# A helical minibinder against ribosomal protein uS19

The binder covers a surface of small ribosomal subunit protein uS19, from Candidatus Vidania fulgoroideae, that runs across strands, adjoining loops and short helical segments. Aromatic and other nonpolar side chains lie there among lysines and exposed backbone groups. All structures and binding effects described here are computed, not measured in a laboratory.

Target sequence: MKFCDFKLLKKINNYYEGKIKFIKTWSRSSTILPKFVGLTIFVHNGKKHIPVYVSENMIGYKIGEFSHTKISPKHKK

Starting binder: GPPPLSREEIIRENAEKLLKHGPSLLEEMKRQVRRDGDPDPREDFRELGRDYVEAVRLAMRRLDRKASPEAREAFRKLEEILKEILSQ

A model of the two together, with the target as the first chain:
């Protein structure tokens, strides 16, 4: 909720235990923790789940920052 | 030490990682669609596959230059696996 959603943490543990094969979350406000590194998390952007491959450089960011809601026009730069 | 990556550099790194790890992940989606008899869960994996490939396609367009030969080939593999997922 404030820092990291408990439901997301539980899904990540379930993934490591082999209980689920894919991690989907609606918790855009969760902070990326070191144990997330190397996972692909599908983060809802309001319309669809956008894949985010978590790297070490993302630790401390909110995961929703990488699940954008708008496609940048190509010719704008 | 080396300077920290900017947000744009982190986003670019993410696109490269999604491309690199995508084939194994989409192959797993394909296995889930094939094994599951319930139409709703199978349709969810088809949707995830489409979302994955589209996210990579958009990220590659942002690279403004020709992707490396390795990147282009990796993307073709993603598209092939997606076709298999959608045909099930």
């Amino acid at each position: 909720m404030k820092f990291c959603d408990f439901k997301l943490l539980k899904k990540i543990n379930n993934y490591y235990e082999g209980k689920i094969k894919f991690i989907k979350t609606w918790s855009r406000s969760s902070t990326i923790l070191p144990k997330f590194v190397g996972l692909t998390i599908f983060v809802h952007n309001g319309k669809k789940h956008i894949p985010v491959y978590v790297s070490e450089n993302m630790i401390g960011y909110k995961i929703g920052e990488f699940s954008h809601t708008k496609i940048s026009p190509k010719h704008k730069k | 030490g080396p300077p920290p990556l900017s947000r744009e550099e982190i986003i670019r790194e993410n696109a490269e990682k999604l491309l690199k790890h995508g084939p194994s992940l989409l192959e797993e989606m394909k296995r889930q669609v094939r094994r599951d008899g319930d139409p709703d869960p199978r349709e969810d994996f088809r949707e995830l596959g489409r979302d994955y490939v589209e996210a990579v396609r958009l990220a590659m367009r942002r690279l403004d230059r020709k992707a490396s030969p390795e990147a282009r080939e990796a993307f073709r593999k993603l598209e092939e696996i997606l076709k298999e997922i959608l045909s099930q």

The binder has 88 residues and meets the target mainly through two helices. Each variant carries substitutions in the binder and is compared with the template, the best design up to that point.

Variant 1. I11R alters a first-helix residue that grazes target F66, and L58Q a second-helix residue with no stable target contact. The predicted result is a gain in binding over the template, and both are kept. Neither new side chain makes a steady contact, and binder R7 loses its hydrogen bond to the backbone of target E65, so the contacts leave the gain unexplained.

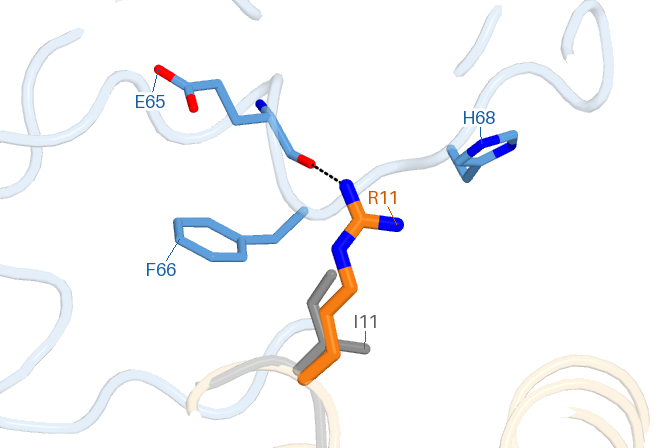
I11R near target E65, F66 and H68, with the old side chain gray, the new one orange and target residues blue. Throughout, dashed lines are the polar contacts of just the one model drawn; the discussion ignores those that don't recur across predictions.

Variant 2. L25M replaces a leucine lying against target F22 and T40, while L48A shortens one touching target F22, K24 and F42. Modelled binding deteriorates sharply, and the template stands. Binder M25 and M29 both lack contact with target F22, and the alanine cannot reach K24. Thinner coverage of this aromatic patch is a plausible cause.

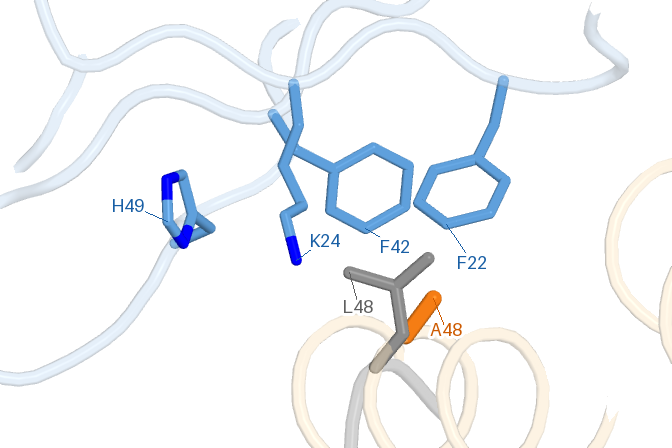
L48A beside target F22, K24, F42 and H49.

Variant 3. L25M now accompanies M29F, at a residue touching target F22 and F42, and R61E, at one without steady contact. Together they are predicted to weaken binding, and none is kept. The phenylalanine retains the old partners, but binder M25 again misses target F22, which may contribute.

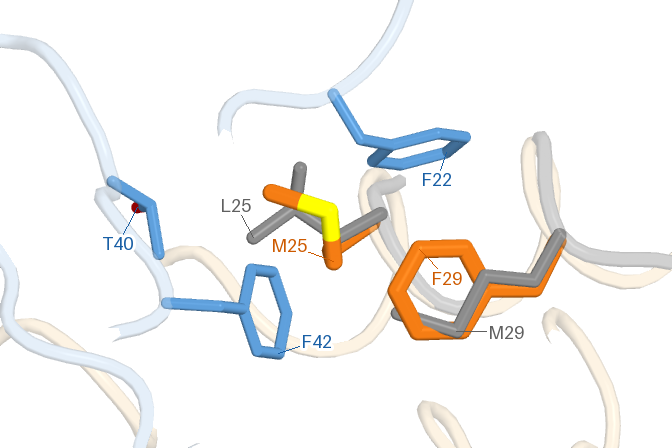
M29F and L25M with target F22, T40 and F42.

Variant 4. R7M removes a salt bridge to target E65, D51N neutralizes a residue that touches target K48 and hydrogen-bonds to the H49 backbone, and R61E recurs. The computed result is a gain, making this the template. Binder N51 preserves the aspartate's contacts, while M7 settles against target Y61 and F66. Nonpolar burial may be worth more here than an exposed ion pair, although no substitution is isolated.

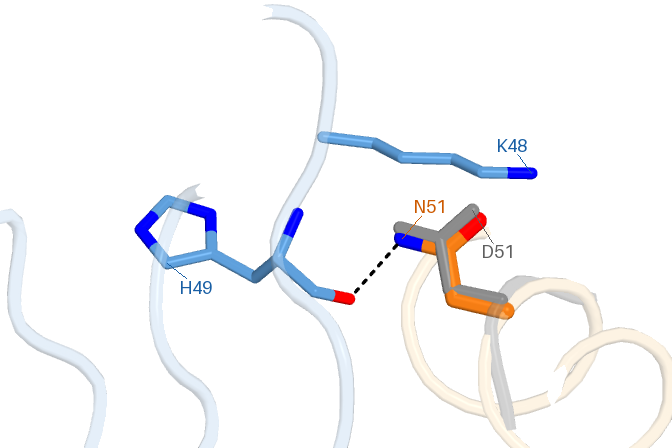
D51N beside target K48 and H49.

Variant 5. E28D shortens a side chain resting on target K21 and F22, and A55V enlarges one against target P51. Predicted binding deteriorates, so neither is kept. The valine adds target I50, but the aspartate only brushes F22. Binder E13 loses its hydrogen bond to target S55, and binder R11 loses one it makes in the template to the target E65 backbone. These losses may outweigh the added packing.

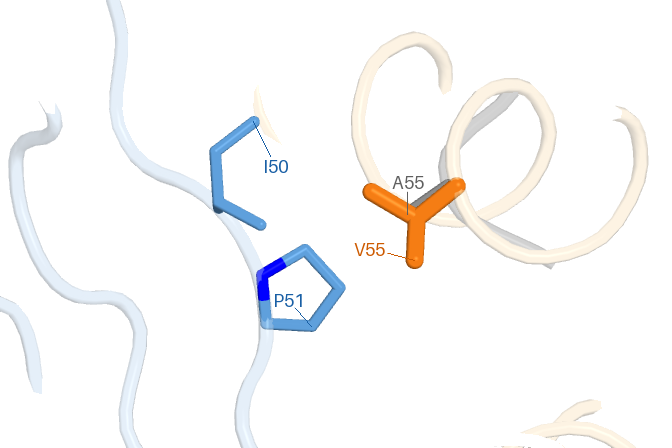
A55V next to target I50 and P51.

Variant 6. H21N replaces a ring lying against target Y53, E28D recurs, and L48G removes the side chain spanning target F22, K24 and F42. The set is expected to weaken binding greatly and is dropped. All three positions lose most or all of their contact. Glycine may also destabilize the second helix.

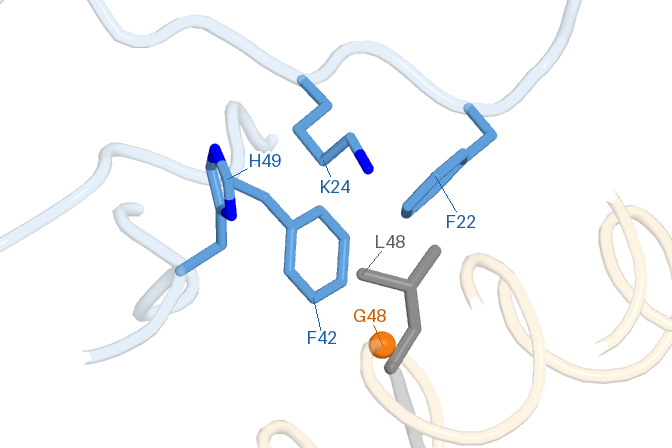
L48G with target F22, K24, F42 and H49.

Variant 7. I10V trims a residue nestled among target N57, M58, Y61 and F66. It comes with E28M, beside target K21 and F22, and F45Y, against target F22. The predicted result is a loss, and the template stays. The tyrosine keeps its partner, but the methionine gives up F22 and the valine loses N57 and Y61, suggesting that valine underfills its site.

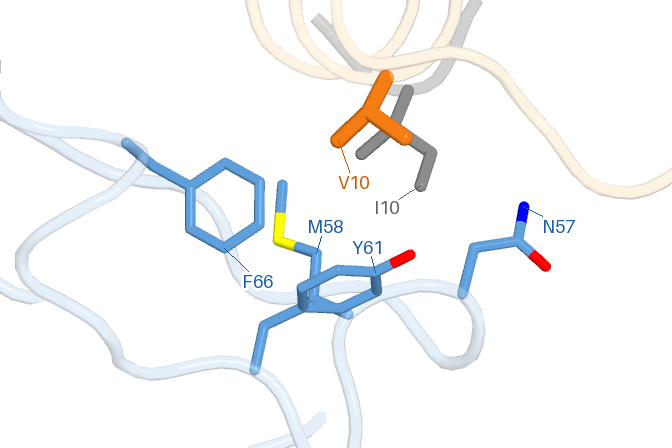
I10V among target N57, M58, Y61 and F66.

Variant 8. L25F enlarges the residue against target F22 and T40, and L48A again shortens the one over target F22, K24 and F42. Modelled binding remains comparable, and the template is retained. Binder F25 contacts both target phenylalanines, and binder H21 gains a hydrogen bond to target Y53. The contrast with variant 2 suggests that a ring at 25 can compensate for a small residue at 48.

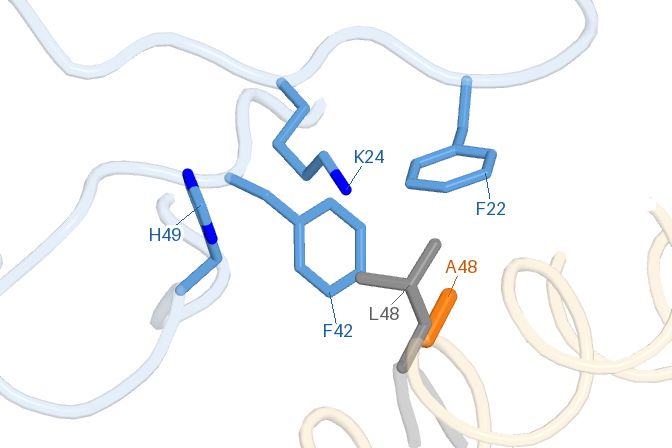
L48A and target residues F22, K24, F42 and H49.

Variant 9. E13S alters a hydrogen-bond partner of target S55 and N57. N14F replaces an amide that bonds to the target Y53 backbone and touches M58, and N51S shortens the residue at target K48 and H49. Binding is predicted to weaken greatly, and the set is discarded. No reliable binding arrangement emerges, perhaps because several polar anchors change at once.

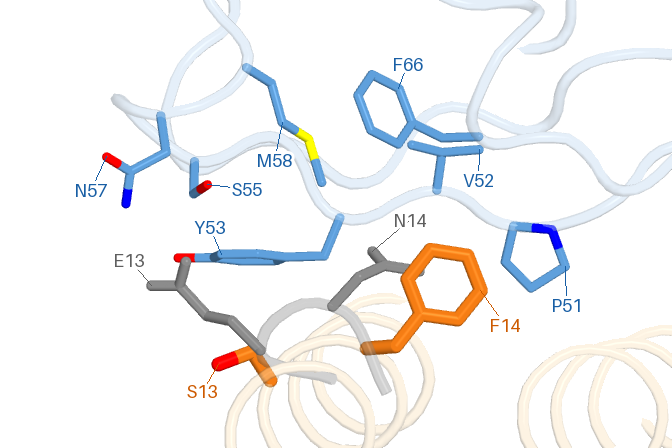
N14F and E13S, laid onto the template's pose, near target Y53, S55, N57 and M58.

Variant 10. K17N changes a residue against target Y53, L25M returns beside target F22 and T40, and D36S alters a loop residue without steady contact. The computed result is a gain, and this becomes the template. Binder N17 still touches target Y53, while M25 now spans F22, T40 and F42. That coverage may help, as may removing a lysine near a basic target. Variants 2 and 3 show that methionine alone guarantees nothing.

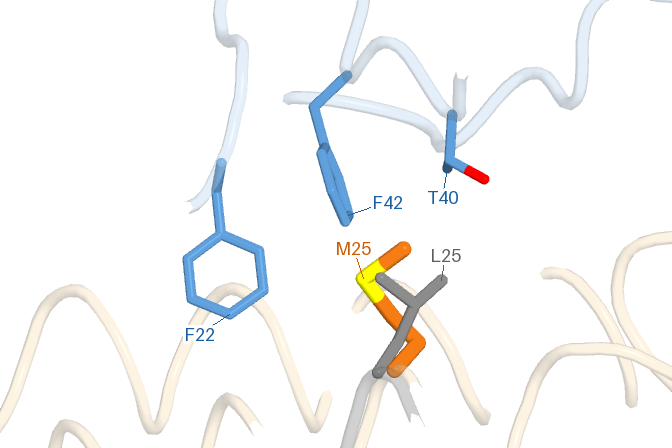
L25M against target F22, T40 and F42.

Variant 11. N14F again removes the amide bonded to the target Y53 backbone, alongside Q32R, at target K21, and N51W, at target K48 and H49. Predicted binding deteriorates severely, and none is kept. The binder's placement is too uncertain to assign contacts. The shared substitution with variant 9 casts suspicion on N14F, though both variants also replace binder N51.

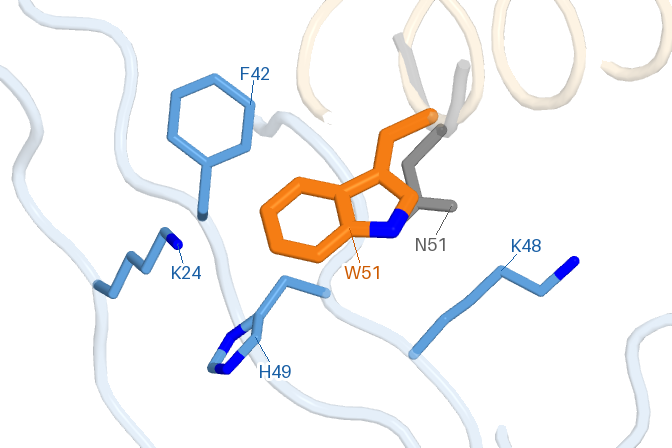
N51W near target K24, F42, K48 and H49.

Variant 12. E13P replaces the hydrogen-bond partner of target S55 and N57, and L18Y a leucine against target P51 and Y53. The pair is expected to weaken binding and is dropped. The tyrosine gains hydrogen bonds to the target backbone at P51 and Y53, but binder N14 loses its contacts and the proline makes no steady ones. Tyrosine may displace N14, and proline may distort the helix.

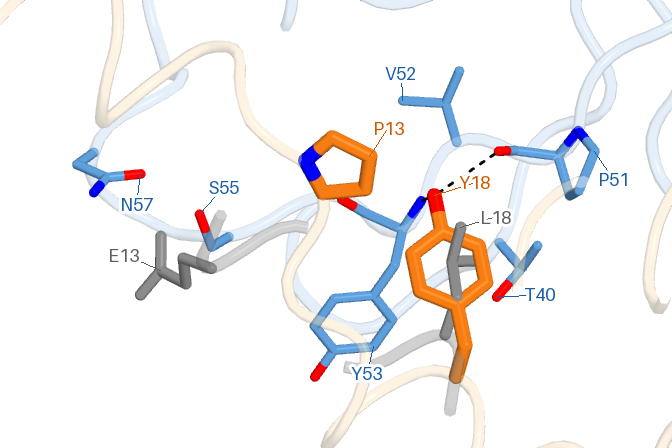
L18Y and E13P along target P51, V52, Y53, S55 and N57.

Variant 13. L18W enlarges the same leucine at target P51 and Y53, with E28D at target K21 and F22. The modelled result is a large loss, leaving the template unchanged. Tryptophan retains only P51, and aspartate only F22. Binder M7 and I10 lose target Y61, and binder N14 loses target M58, as though the bulky ring levers the first helix away.

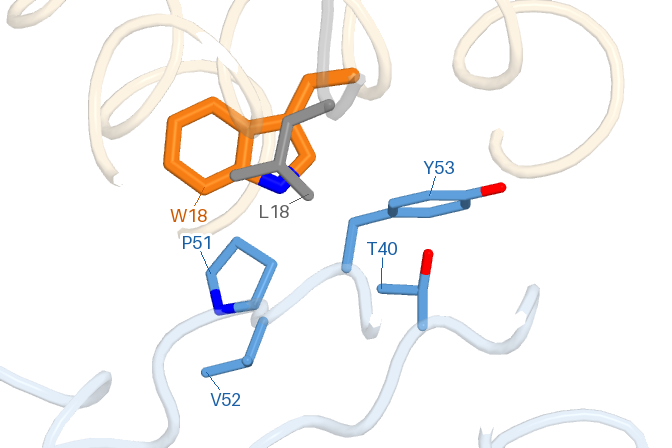
L18W beside target T40, P51, V52 and Y53.

Variant 14. M25F changes the residue spanning target F22, T40 and F42, Y52N removes a ring against target F42 and P51, and E54Y replaces a residue grazing target K48. Computed binding deteriorates sharply, and the set is dropped. Binder F25 keeps its partners and Y54 rests against target K48, but binder N52 loses target F42 and binder L18 loses target Y53. Since variant 8 accommodates F25, the missing ring at 52 is a likelier cause.

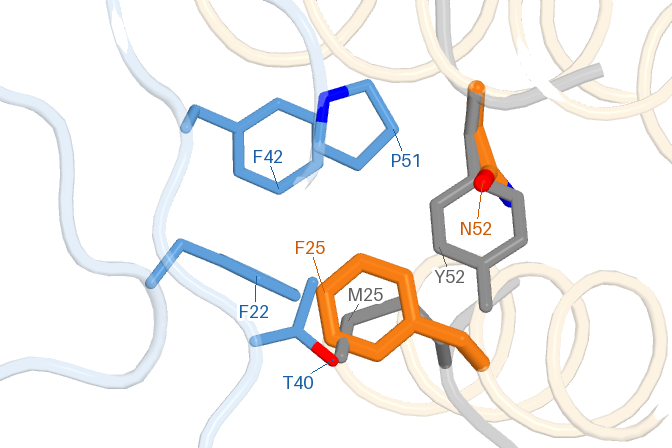
M25F and Y52N with target F22, T40, F42 and P51.

Variant 15. I10L reshapes the residue among target N57, M58, Y61 and F66, while M25L restores leucine at the site formed by target F22, T40 and F42. Binding is predicted to stay about as it is, and the template stands. Binder L10 gives up target M58, and binder L25 target F42. Nonpolar residues of similar size appear tolerated in this combination.

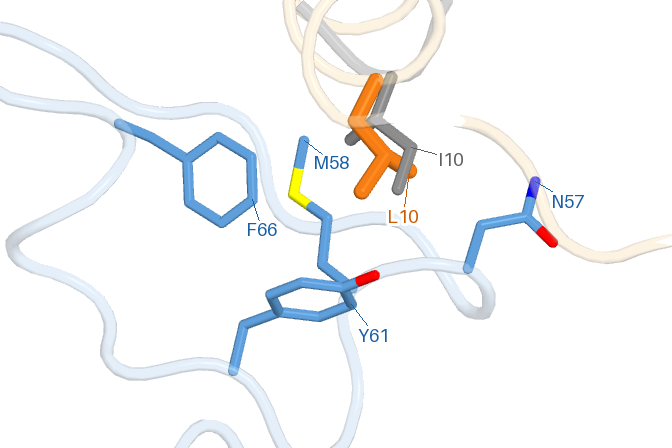
I10L surrounded by target N57, M58, Y61 and F66.

Variant 16. N14Y replaces the amide at target Y53 and M58, and E54D shortens the residue grazing target K48. The predicted result is a large loss, and neither is kept. The aspartate forms a salt bridge with K48 and the tyrosine bonds to the target P51 backbone, but binder M7, I10 and L18 lose target F66, M58 and Y53, respectively. As in variants 9 and 11, a ring at 14 seems too large for this close approach.

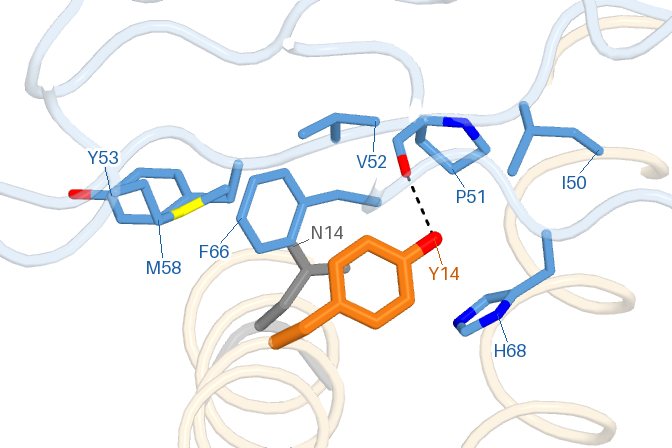
N14Y near target P51, V52, Y53, M58 and F66.

The best design is variant 10, carrying R7M, I11R, K17N, L25M, D36S, D51N, L58Q and R61E. It is predicted to bind far better than the starting binder, with a confidently modelled interface.

Final binder: GPPPLSMEEIRRENAENLLKHGPSMLEEMKRQVRRSGDPDPREDFRELGRNYVEAVRQAMERLDRKASPEAREAFRKLEEILKEILSQ

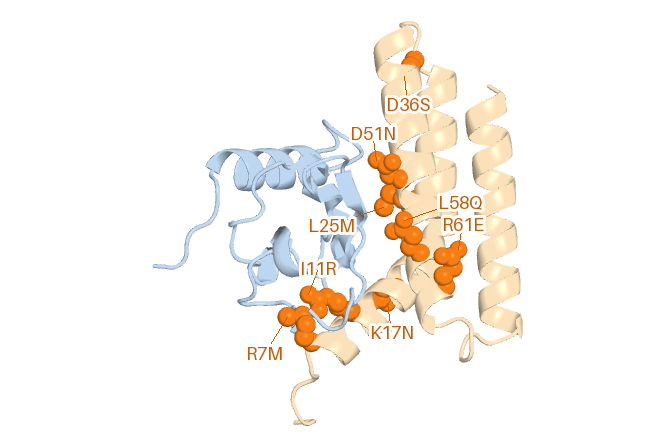
The final complex, with the target pale blue, the binder pale orange and side chains that differ from the start as orange spheres.

The predictions favor nonpolar coverage of two target patches, though every variant combines substitutions and individual roles remain inferences. At target M58, Y61 and F66, they favor methionine at binder position 7 and isoleucine or leucine at 10. At target F22 and F42, they favor a sizable nonpolar residue at binder 25, supported by M29, F45, L48 and Y52, with a glutamate at 28 long enough to reach target K21 and F22.

Between the patches, the favored binder keeps E13 bonded to target S55 and N57, compact N14 bonded to the target Y53 backbone, and L18 against target P51 and Y53. Binder R11 and N51 add hydrogen bonds to the target backbone at E65 and H49. The predictions argue against aromatic rings at binder 14 or 18, proline or glycine at the helical contact positions tried, and shortening binder 10, 28, 48 or 52 without compensating packing nearby.